# Designing an antibody Fv against a phage N-deoxyribosyltransferase

The target was N-deoxyribosyltransferase from unclassified Caudoviricetes.

Target sequence: MKKIYISQAMRGRKDSVIREERLEVIDLLKQKYDDVEILDSLIDDYPPSYIKKESLWYLAKSLEILAEADATYFIDGWSGCRGCEIEHLACEEYGIEIIHD

Starting Fv, numbered sequentially along each chain: VH: DVQLQESGPSLVKPSQTLSLTCSVTGDSIDEHFWSWIRKFPGNRLEYMGYVFSYGSNAYNPSLKSRISITRDTSKNQYYLDLNSVTTEDTATYYCANRKLEYWGQGTLVTVSA VL: DIVLTQSPATLSVTPGNSVSLSCRASQSVGNFLHWYQQKSHESPRLLIKAASQRLSGIPSRFSGSGSGTDFTLSINSVETEDFGMYFCQQDAGPLPTFGGGTKLEIK

Computed backbone of the complex, before any changes:
């Protein structure tokens, strides 16, 4: 029923820490909302050879997923992260509800 | 000027996990996709898989559930874990960028009792 | 998966002669086909990208041609430093794949 995207800073961090943090937030959101779908930010595509800015390509794919969201949960530490800042602005400008820790 | 360097054990016993580290300098690993490749005795190259971020990776189907590629952007390193190795996993292992233009020097890993 | 078949498996050649190495893809890869040289105890070295684009620093005796499924690496007037393994690689599909290689050896 409610589709929630999770915005999470990843730079300068070990993948195992990112995963544990994300799992905790998913559990929190499922407890808070009776019927919630967490939008998967997994990108299952490989950038074509002509792509020069691979992180921008990845962000573009993430924004496609964000376009389906009713709300976005911003995990603490998002401020100052390039990708999270762009996602936050998109939520503000296109009317996607912003949820904070 | 991108440089890659593999590190890890040169000998692993059968049934153990082969764990390797690729250290990257000259670029930030969170900006790109990164690869592992291996070369068997007999000169056959096998693309093993790539990683970009948590959950954004893909693996050669021949390696399925045995392989994991992860990263630690705070150290500018990414890792290969290959579970349940056999002598057939003896190879020279390379890390490389997405376009396979920059390669590490390679590290020979022997799997034997 | 896109299978790359290289032929011949071994080429014996006298230095000064010219050779051609074949790479055939199981389905079209457009021009997303690349050629590597690997000498003993060295990492693979990219020679030709996008079927025909020779990298800076690669001798002009190396050239690549083809598109779609049939590709050729040509070496005019082979020199002694050219002996070693040659691989084709594609990145048109979901994951990159390599050909089985051609060993270029002295006759």
């Amino acid at each position: 029923m409610k589709k929630i995207y999770i915005s999470q800073a990843m730079r300068g961090r070990k993948d195992s820490v990112i995963r544990e943090e994300r799992l905790e937030v998913i559990d929190l959101l499922k407890q808070k909302y009776d019927d919630v779908e967490i939008l998967d930010s997994l990108i299952d595509d490989y950038p074509p050879s002509y792509i020069k800015k691979e992180s921008l390509w990845y962000l573009a794919k993430s924004l496609e997923i964000l376009a389906e969201a009713d709300a976005t949960y911003f995990i603490d530490g998002w401020s100052g992260c390039r990708g999270c800042e762009i996602e936050h602005l998109a939520c503000e400008e296109y009317g996607i509800e912003i949820i904070h820790d | 000027d991108v440089q890659l360097q593999e590190s890890g054990p040169s000998l692993v016993k059968p049934s153990q996990t082969l764990s390797l580290t690729c250290s990257v300098t000259g670029d930030s690993i969170d900006e790109h996709f990164w690869s592992w490749i291996r070369k068997f005795p007999g000169n056959r190259l096998e693309y093993m898989g790539y990683v970009f971020s948590y959950g954004s990776n893909a693996y050669n189907p021949s390696l399925k559930s045995r392989i994991s590629i992860t990263r630690d952007t705070s150290k500018n390193q990414y890792y290969l874990d290959l579970n349940s190795v056999t002598t057939e996993d003896t190879a020279t292992y390379y890390c490389a960028n997405r376009k396979l233009e920059y390669w590490g020097q390679g590290t020979l890993v022997t799997v034997s009792a | 998966d896109i299978v790359l078949t290289q032929s011949p498996a071994t080429l014996s050649v006298t230095p000064g002669n010219s050779v051609s190495l074949s790479c055939r893809a199981s389905q079209s890869v457009g021009n997303f086909l690349h050629w590597y040289q690997q000498k003993s105890h060295e990492s693979p070295r990219l020679l030709i990208k996008a079927a025909s684009q020779r990298l800076s620093g690669i001798p002009s005796r190396f050239s690549g041609s083809g598109s779609g499924t049939d590709f050729t690496l040509s070496i005019n007037s082979v020199e002694t430093e050219d002996f070693g393994m040659y691989f084709c690689q594609q990145d048109a599909g979901p994951l990159p794949t390599f050909g089985g290689g051609t060993k270029l050896e002295i006759k």

All structures here, and all gains, losses and neutral results, were computed rather than measured.

## 1. VH H32K

VH H32, in CDR-H1, formed a hydrogen bond with target E54. A variant with lysine here was predicted to bind worse than the starting design. It could not be placed reliably on the target, so its contacts were unknown. A positive charge might seem a natural partner for glutamate, but the long, flexible lysine perhaps fitted less well than the compact histidine ring.

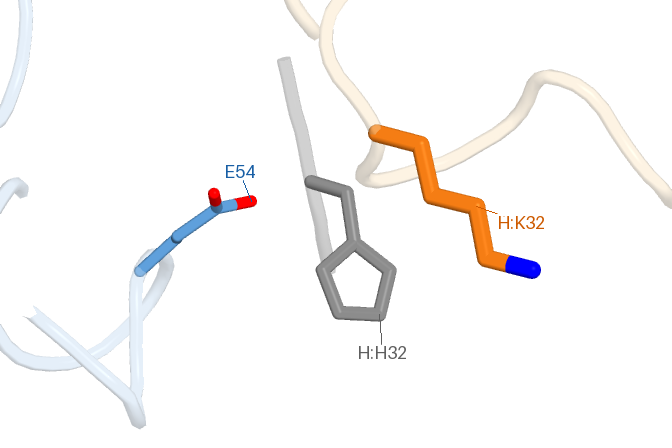
VH H32K near target E54, with the old side chain in gray, the new one in orange and the target in blue. The close-ups each come from a single predicted structure, whose polar contacts are dashed; some don't hold up in repeat predictions, and the text doesn't count them.

## 2. VH S53N

In CDR-H2, asparagine replaced VH S53, which hydrogen-bonded to target Y58. The substitution was predicted to boost binding. VH N53 lacked that hydrogen bond but packed against target M10 and Y58, suggesting that its larger side chain filled space that serine could not reach. S53N was carried forward.

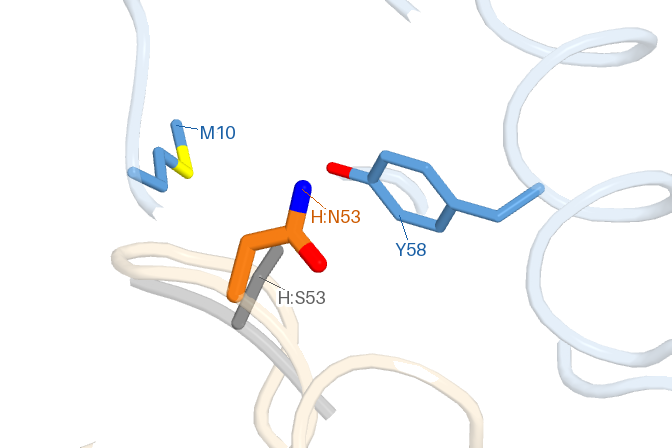
VH S53N with target M10 and Y58.

## 3. VH E31Y

VH E31, in CDR-H1, made salt bridges with target R11 and R82 and hydrogen-bonded to target S55 through both side chain and backbone. With tyrosine in its place, the Fv was predicted to bind far worse than the best design so far. No dependable binding arrangement emerged. The likely cost was removing a negative charge beside the arginines, possibly compounded by the ring's bulk.

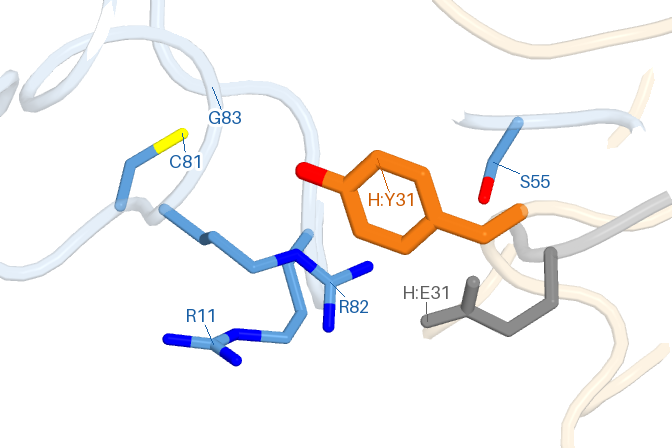
VH E31Y with target residues including R11, S55 and R82.

## 4. VH H32S

This variant put serine in place of VH H32, the hydrogen-bond partner of target E54. The predicted effect was negative, and the geometry of the complex was uncertain. Serine may have been too short to reach the glutamate. Since lysine had also fared worse, polarity alone seemed insufficient to replace histidine.

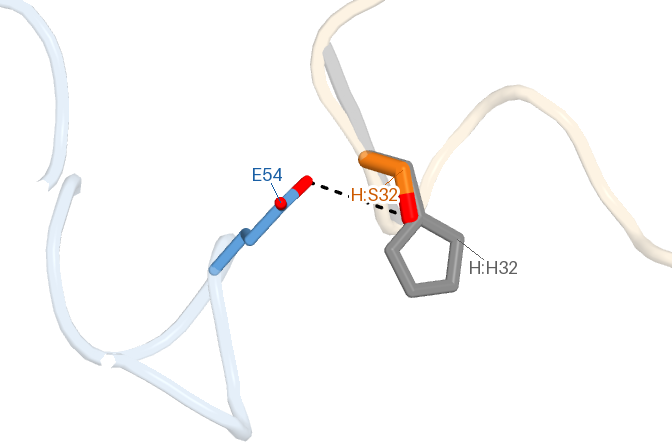
VH H32S beside target E54.

## 5. VL L95I

VL L95, a CDR-L3 residue without persistent target contact, was changed to isoleucine. The substitution was predicted to be tolerated, with no clear gain, and was not kept. Isoleucine did not engage the target either, which probably explained the neutral result. Elsewhere, VH F33 gained packing against target Y46, while VH R71 lost its salt bridge with target D15.

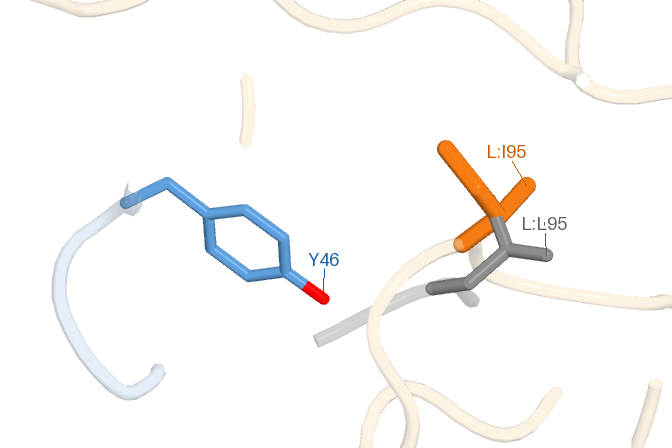
VL L95I with target Y46.

## 6. VH E31W

Tryptophan was substituted for VH E31, the glutamate linking target R11, R82 and S55. This was predicted to be severely damaging, and the variant's placement on the target was unreliable. Like tyrosine, tryptophan is bulky and uncharged, so both results suggested that this basic patch favored an acid, although neither separated the effect of charge from that of size.

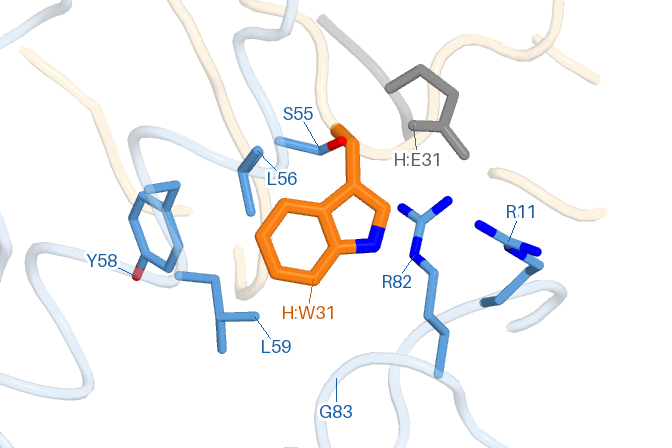
VH E31W, laid onto the earlier design's pose, with target residues including R11, S55 and R82.

## 7. VH Y54K

VH Y54, in CDR-H2, rested against I18 and R19 on a target helix. Exchanging it for lysine was predicted to diminish binding sharply. The model was too uncertain to assign new contacts. Lysine lacks the broad face of an aromatic ring, and its charge may also have been unwelcome near target R19 and R22.

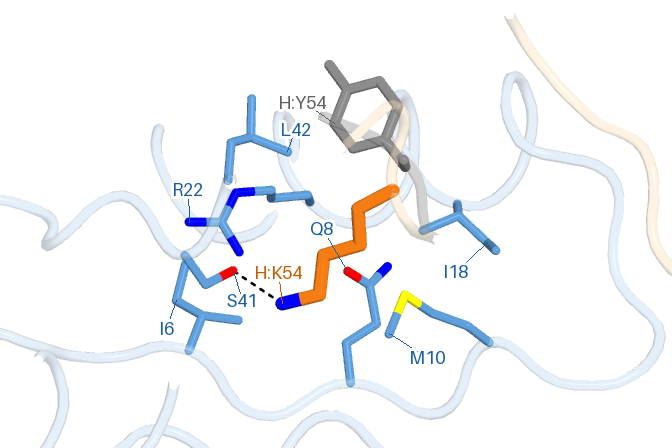
VH Y54K with target residues including Q8, M10, I18 and R22.

## 8. VH Y54N

The same tyrosine, packed against target I18 and R19, was next replaced by asparagine. The predicted effect was strongly negative, again without a well-defined complex. Because asparagine is neutral, charge repulsion could not explain both results at VH position 54. Loss of the ring's packing surface was the more plausible shared cause.

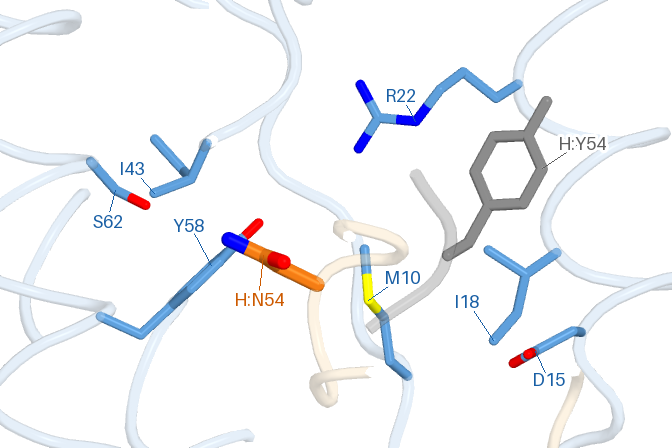
VH Y54N, superimposed on the earlier design's pose, with target residues including M10, D15, I18 and R22.

## 9. VH D30F

VH D30, in CDR-H1, lay against target R11 and formed a salt bridge with it. A phenylalanine variant was predicted to bind about as well as the best design so far. Its ring packed against target M10 and R11, and this contact may have offset the lost ion pair. Aspartate was retained.

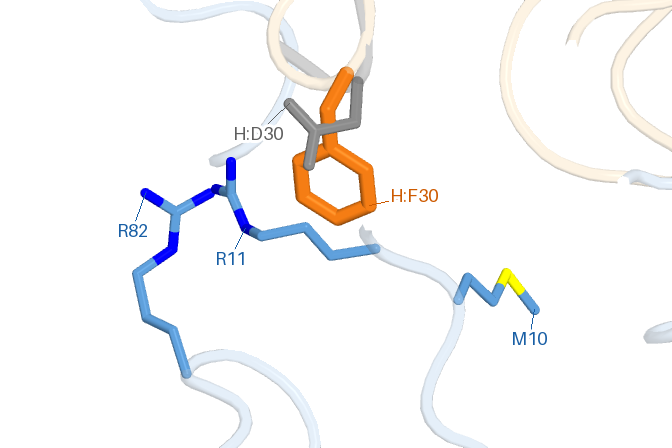
VH D30F with target M10, R11 and R82.

## 10. VH F33N

Asparagine replaced VH F33, a CDR-H1 residue that packed against target P47, E54 and W57 and hydrogen-bonded to that glutamate through its backbone. The variant was predicted to bind much worse, and no trustworthy structure of the complex was obtained. A small polar amide was probably a poor substitute for a hydrophobic ring lying against proline and tryptophan.

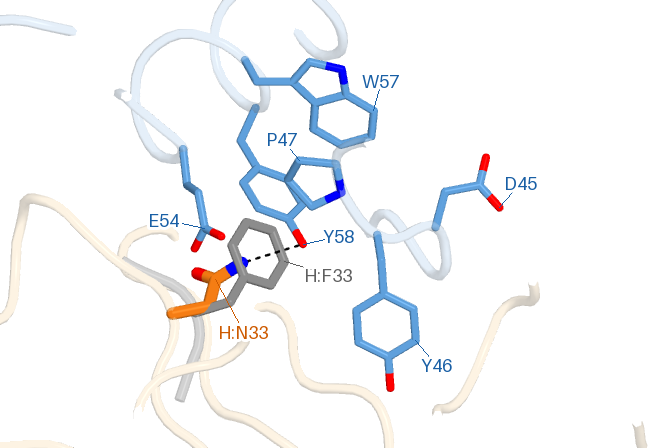
VH F33N with target residues including P47, E54 and W57.

## 11. VH F33S

Here VH F33, with its contacts to target P47, E54 and W57, became serine. The substitution was predicted to be highly damaging and left the binding mode unresolved. Serine and asparagine could both, in principle, have kept the backbone hydrogen bond, so the results pointed to the phenyl ring as the important feature.

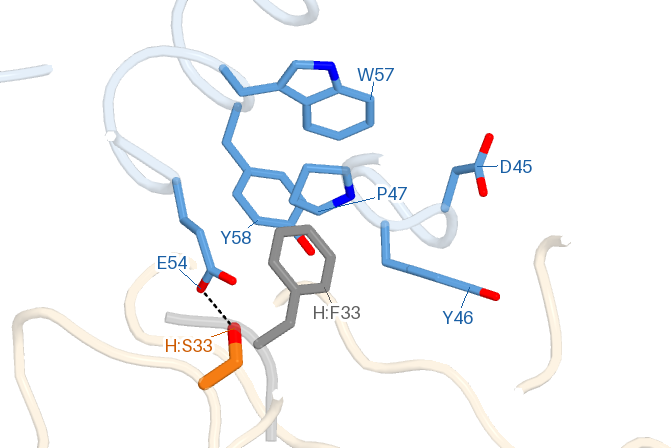
VH F33S with target residues including Y46, P47, E54 and W57.

## 12. VH D30L

Leucine took the place of VH D30, removing the charge that paired with target R11. The predicted effect was neutral, and the substitution was not adopted. Leucine still packed against target R11. VH E31 also lost its salt bridge to that arginine, while VH F33 gained contact with target Y46. Together with D30F, this suggested that a hydrophobic side chain could serve about as well as an acid here.

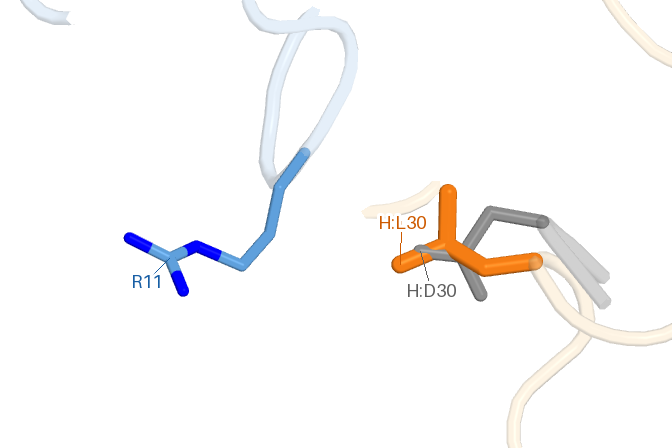
VH D30L beside target R11.

## 13. VH G55L

VH G55, in CDR-H2, only grazed target L42 and I43. Introducing leucine was predicted to be advantageous. VH L55 packed against target M10 and S41 and formed a backbone-to-backbone hydrogen bond with target I43. Its neighbor, VH Y54, gained packing against target M10, a hydrogen bond to target Q8 and a backbone hydrogen bond to target D15, although VH H32 lost its bond to target E54.

Leucine probably filled unused space and helped seat the loop against the target. The best design so far now carried S53N and G55L.

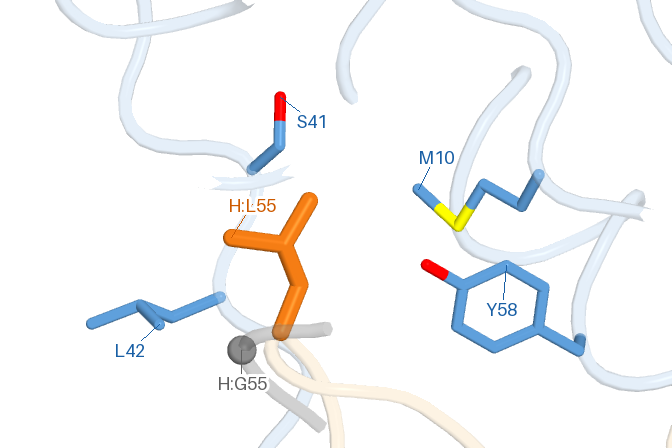
VH G55L with target M10, S41, L42 and Y58.

## 14. VH Y50K

VH Y50, in CDR-H2, leaned against target Y46. Lysine at this position was predicted to diminish binding. It still touched target Y46, and VL P94 gained contact with that ring, but VH R98 lost its own packing there. A flexible, charged chain likely supported the target tyrosine less well than another aromatic ring had.

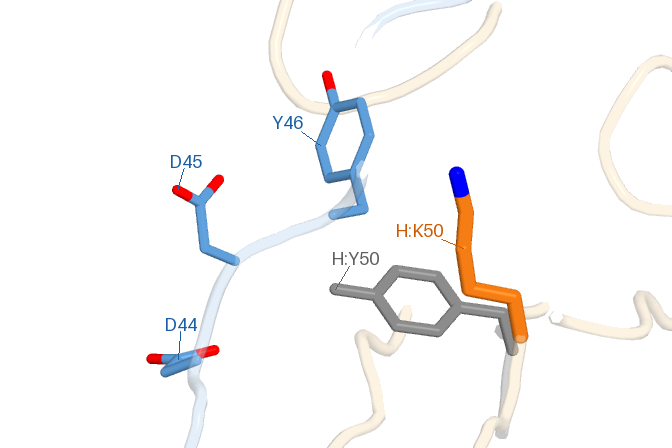
VH Y50K with target D44, D45 and Y46.

## 15. VL P96K

In CDR-L3, lysine replaced VL P96, which made only marginal contact with target Y46. The variant was predicted to bind far worse. Lysine formed no lasting contact with the target, and the contacts alone did not explain so large a loss. Proline may have held the loop in shape, or a charge may have been poorly accommodated near the junction of VH and VL.

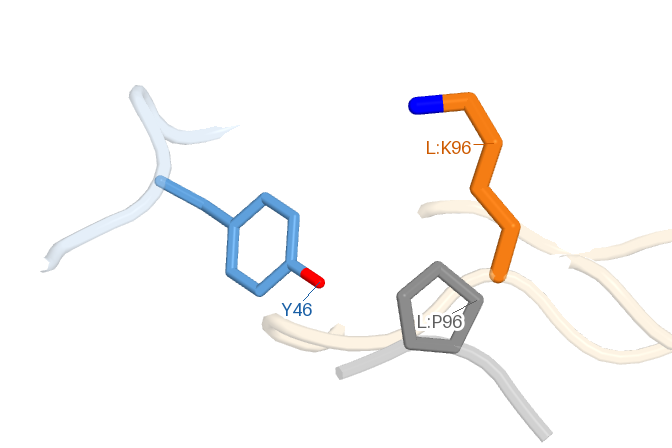
VL P96K with target Y46.

## 16. VL G93D

VL G93, also in CDR-L3, hydrogen-bonded through its backbone to target Y46. Changing it to aspartate was predicted to leave binding essentially unchanged. The new residue had no consistent target contact, and VH D30 lost its packing against target R11. These losses may have been balanced by VL P94 meeting target Y46 and VH H32 regaining its bond to target E54. Glycine was kept.

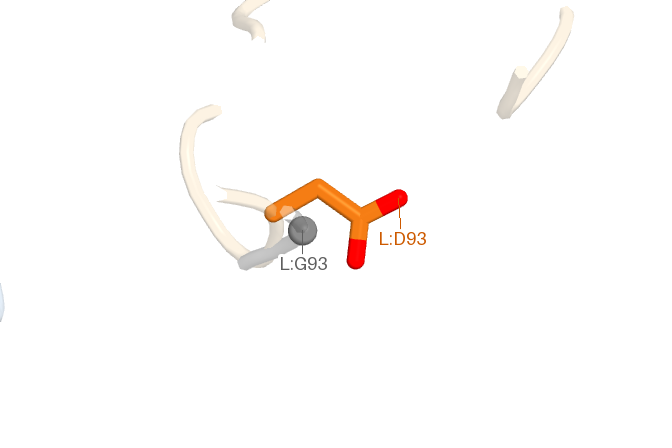
VL G93D, with no target residue close enough to be drawn.

## 17. VH Y54F

In the best design so far, VH Y54 packed against target M10, D15, I18, R19 and R22. Its side chain hydrogen-bonded to target Q8 and its backbone to target D15. Substituting phenylalanine, which removes only the hydroxyl, was predicted to boost binding greatly.

The bond to target Q8 disappeared, while the packing and backbone bond remained. Elsewhere, VH H32 regained its bond to target E54, VH Y50 packed against target D45, and VH N57 formed a backbone-to-backbone hydrogen bond with target I43. Packing was lost between VH N53 and target M10, and between VH S56 and target I43.

Burying the hydroxyl may have cost more than its hydrogen bond repaid, and its removal perhaps let the loop settle more favorably. Alongside the lysine and asparagine results, this suggested a site suited to a nonpolar ring. Y54F was kept.

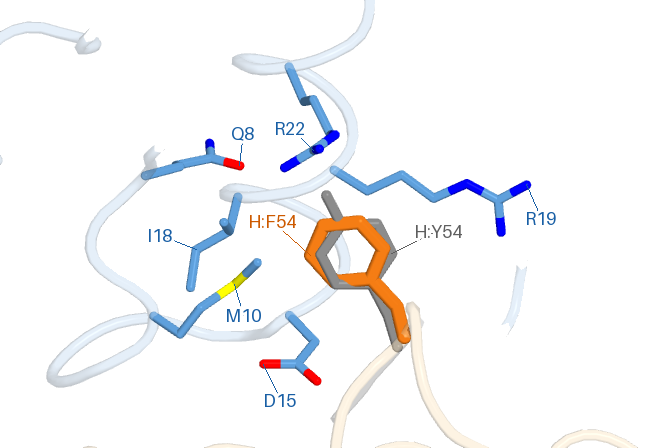
VH Y54F with target Q8, M10, D15, I18, R19 and R22.

## The final design

The best design overall combined VH S53N, Y54F and G55L, adjacent substitutions in CDR-H2. It was predicted to bind far better than the starting Fv, and its interface was modelled with confidence.

Final sequence: VH: DVQLQESGPSLVKPSQTLSLTCSVTGDSIDEHFWSWIRKFPGNRLEYMGYVFNFLSNAYNPSLKSRISITRDTSKNQYYLDLNSVTTEDTATYYCANRKLEYWGQGTLVTVSA VL: DIVLTQSPATLSVTPGNSVSLSCRASQSVGNFLHWYQQKSHESPRLLIKAASQRLSGIPSRFSGSGSGTDFTLSINSVETEDFGMYFCQQDAGPLPTFGGGTKLEIK

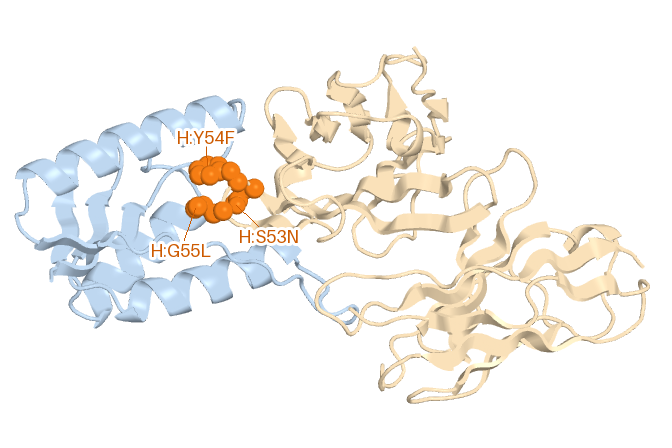
The final complex, with the target in pale blue, the Fv in pale orange and the side chains that differ from the start as orange spheres.

## What the predictions favored against this target

The predicted gains all came from CDR-H2. VH position 54 favored phenylalanine against target M10 and the helix bearing I18, R19 and R22, although it was tested only with VH N53 and L55 present. Leucine was preferred to glycine at VH position 55, beside target M10, and asparagine to serine at VH position 53. In the final model, that asparagine hydrogen-bonded to target Y58 and no longer packed against target M10, so its role appeared to depend on its neighbors.

In CDR-H1, the predictions favored keeping an acid at VH position 31 for target R11 and R82, histidine at VH position 32 near target E54, and an aromatic ring at VH position 33 against target P47 and W57. Around target Y46, they favored retaining VH Y50 and VL P96. VH R98 and K99 in CDR-H3 and VH framework residues R71 to S74 also contacted the target, but their preferences went untested. VH position 30 and VL positions 93 and 95 accepted the substitutions tried without clear benefit.

The predictions argued against trading interface rings for small polar residues or lysine, putting bulky aromatics in place of VH E31, and assuming that a residue with little target contact, such as VL P96, was free to change.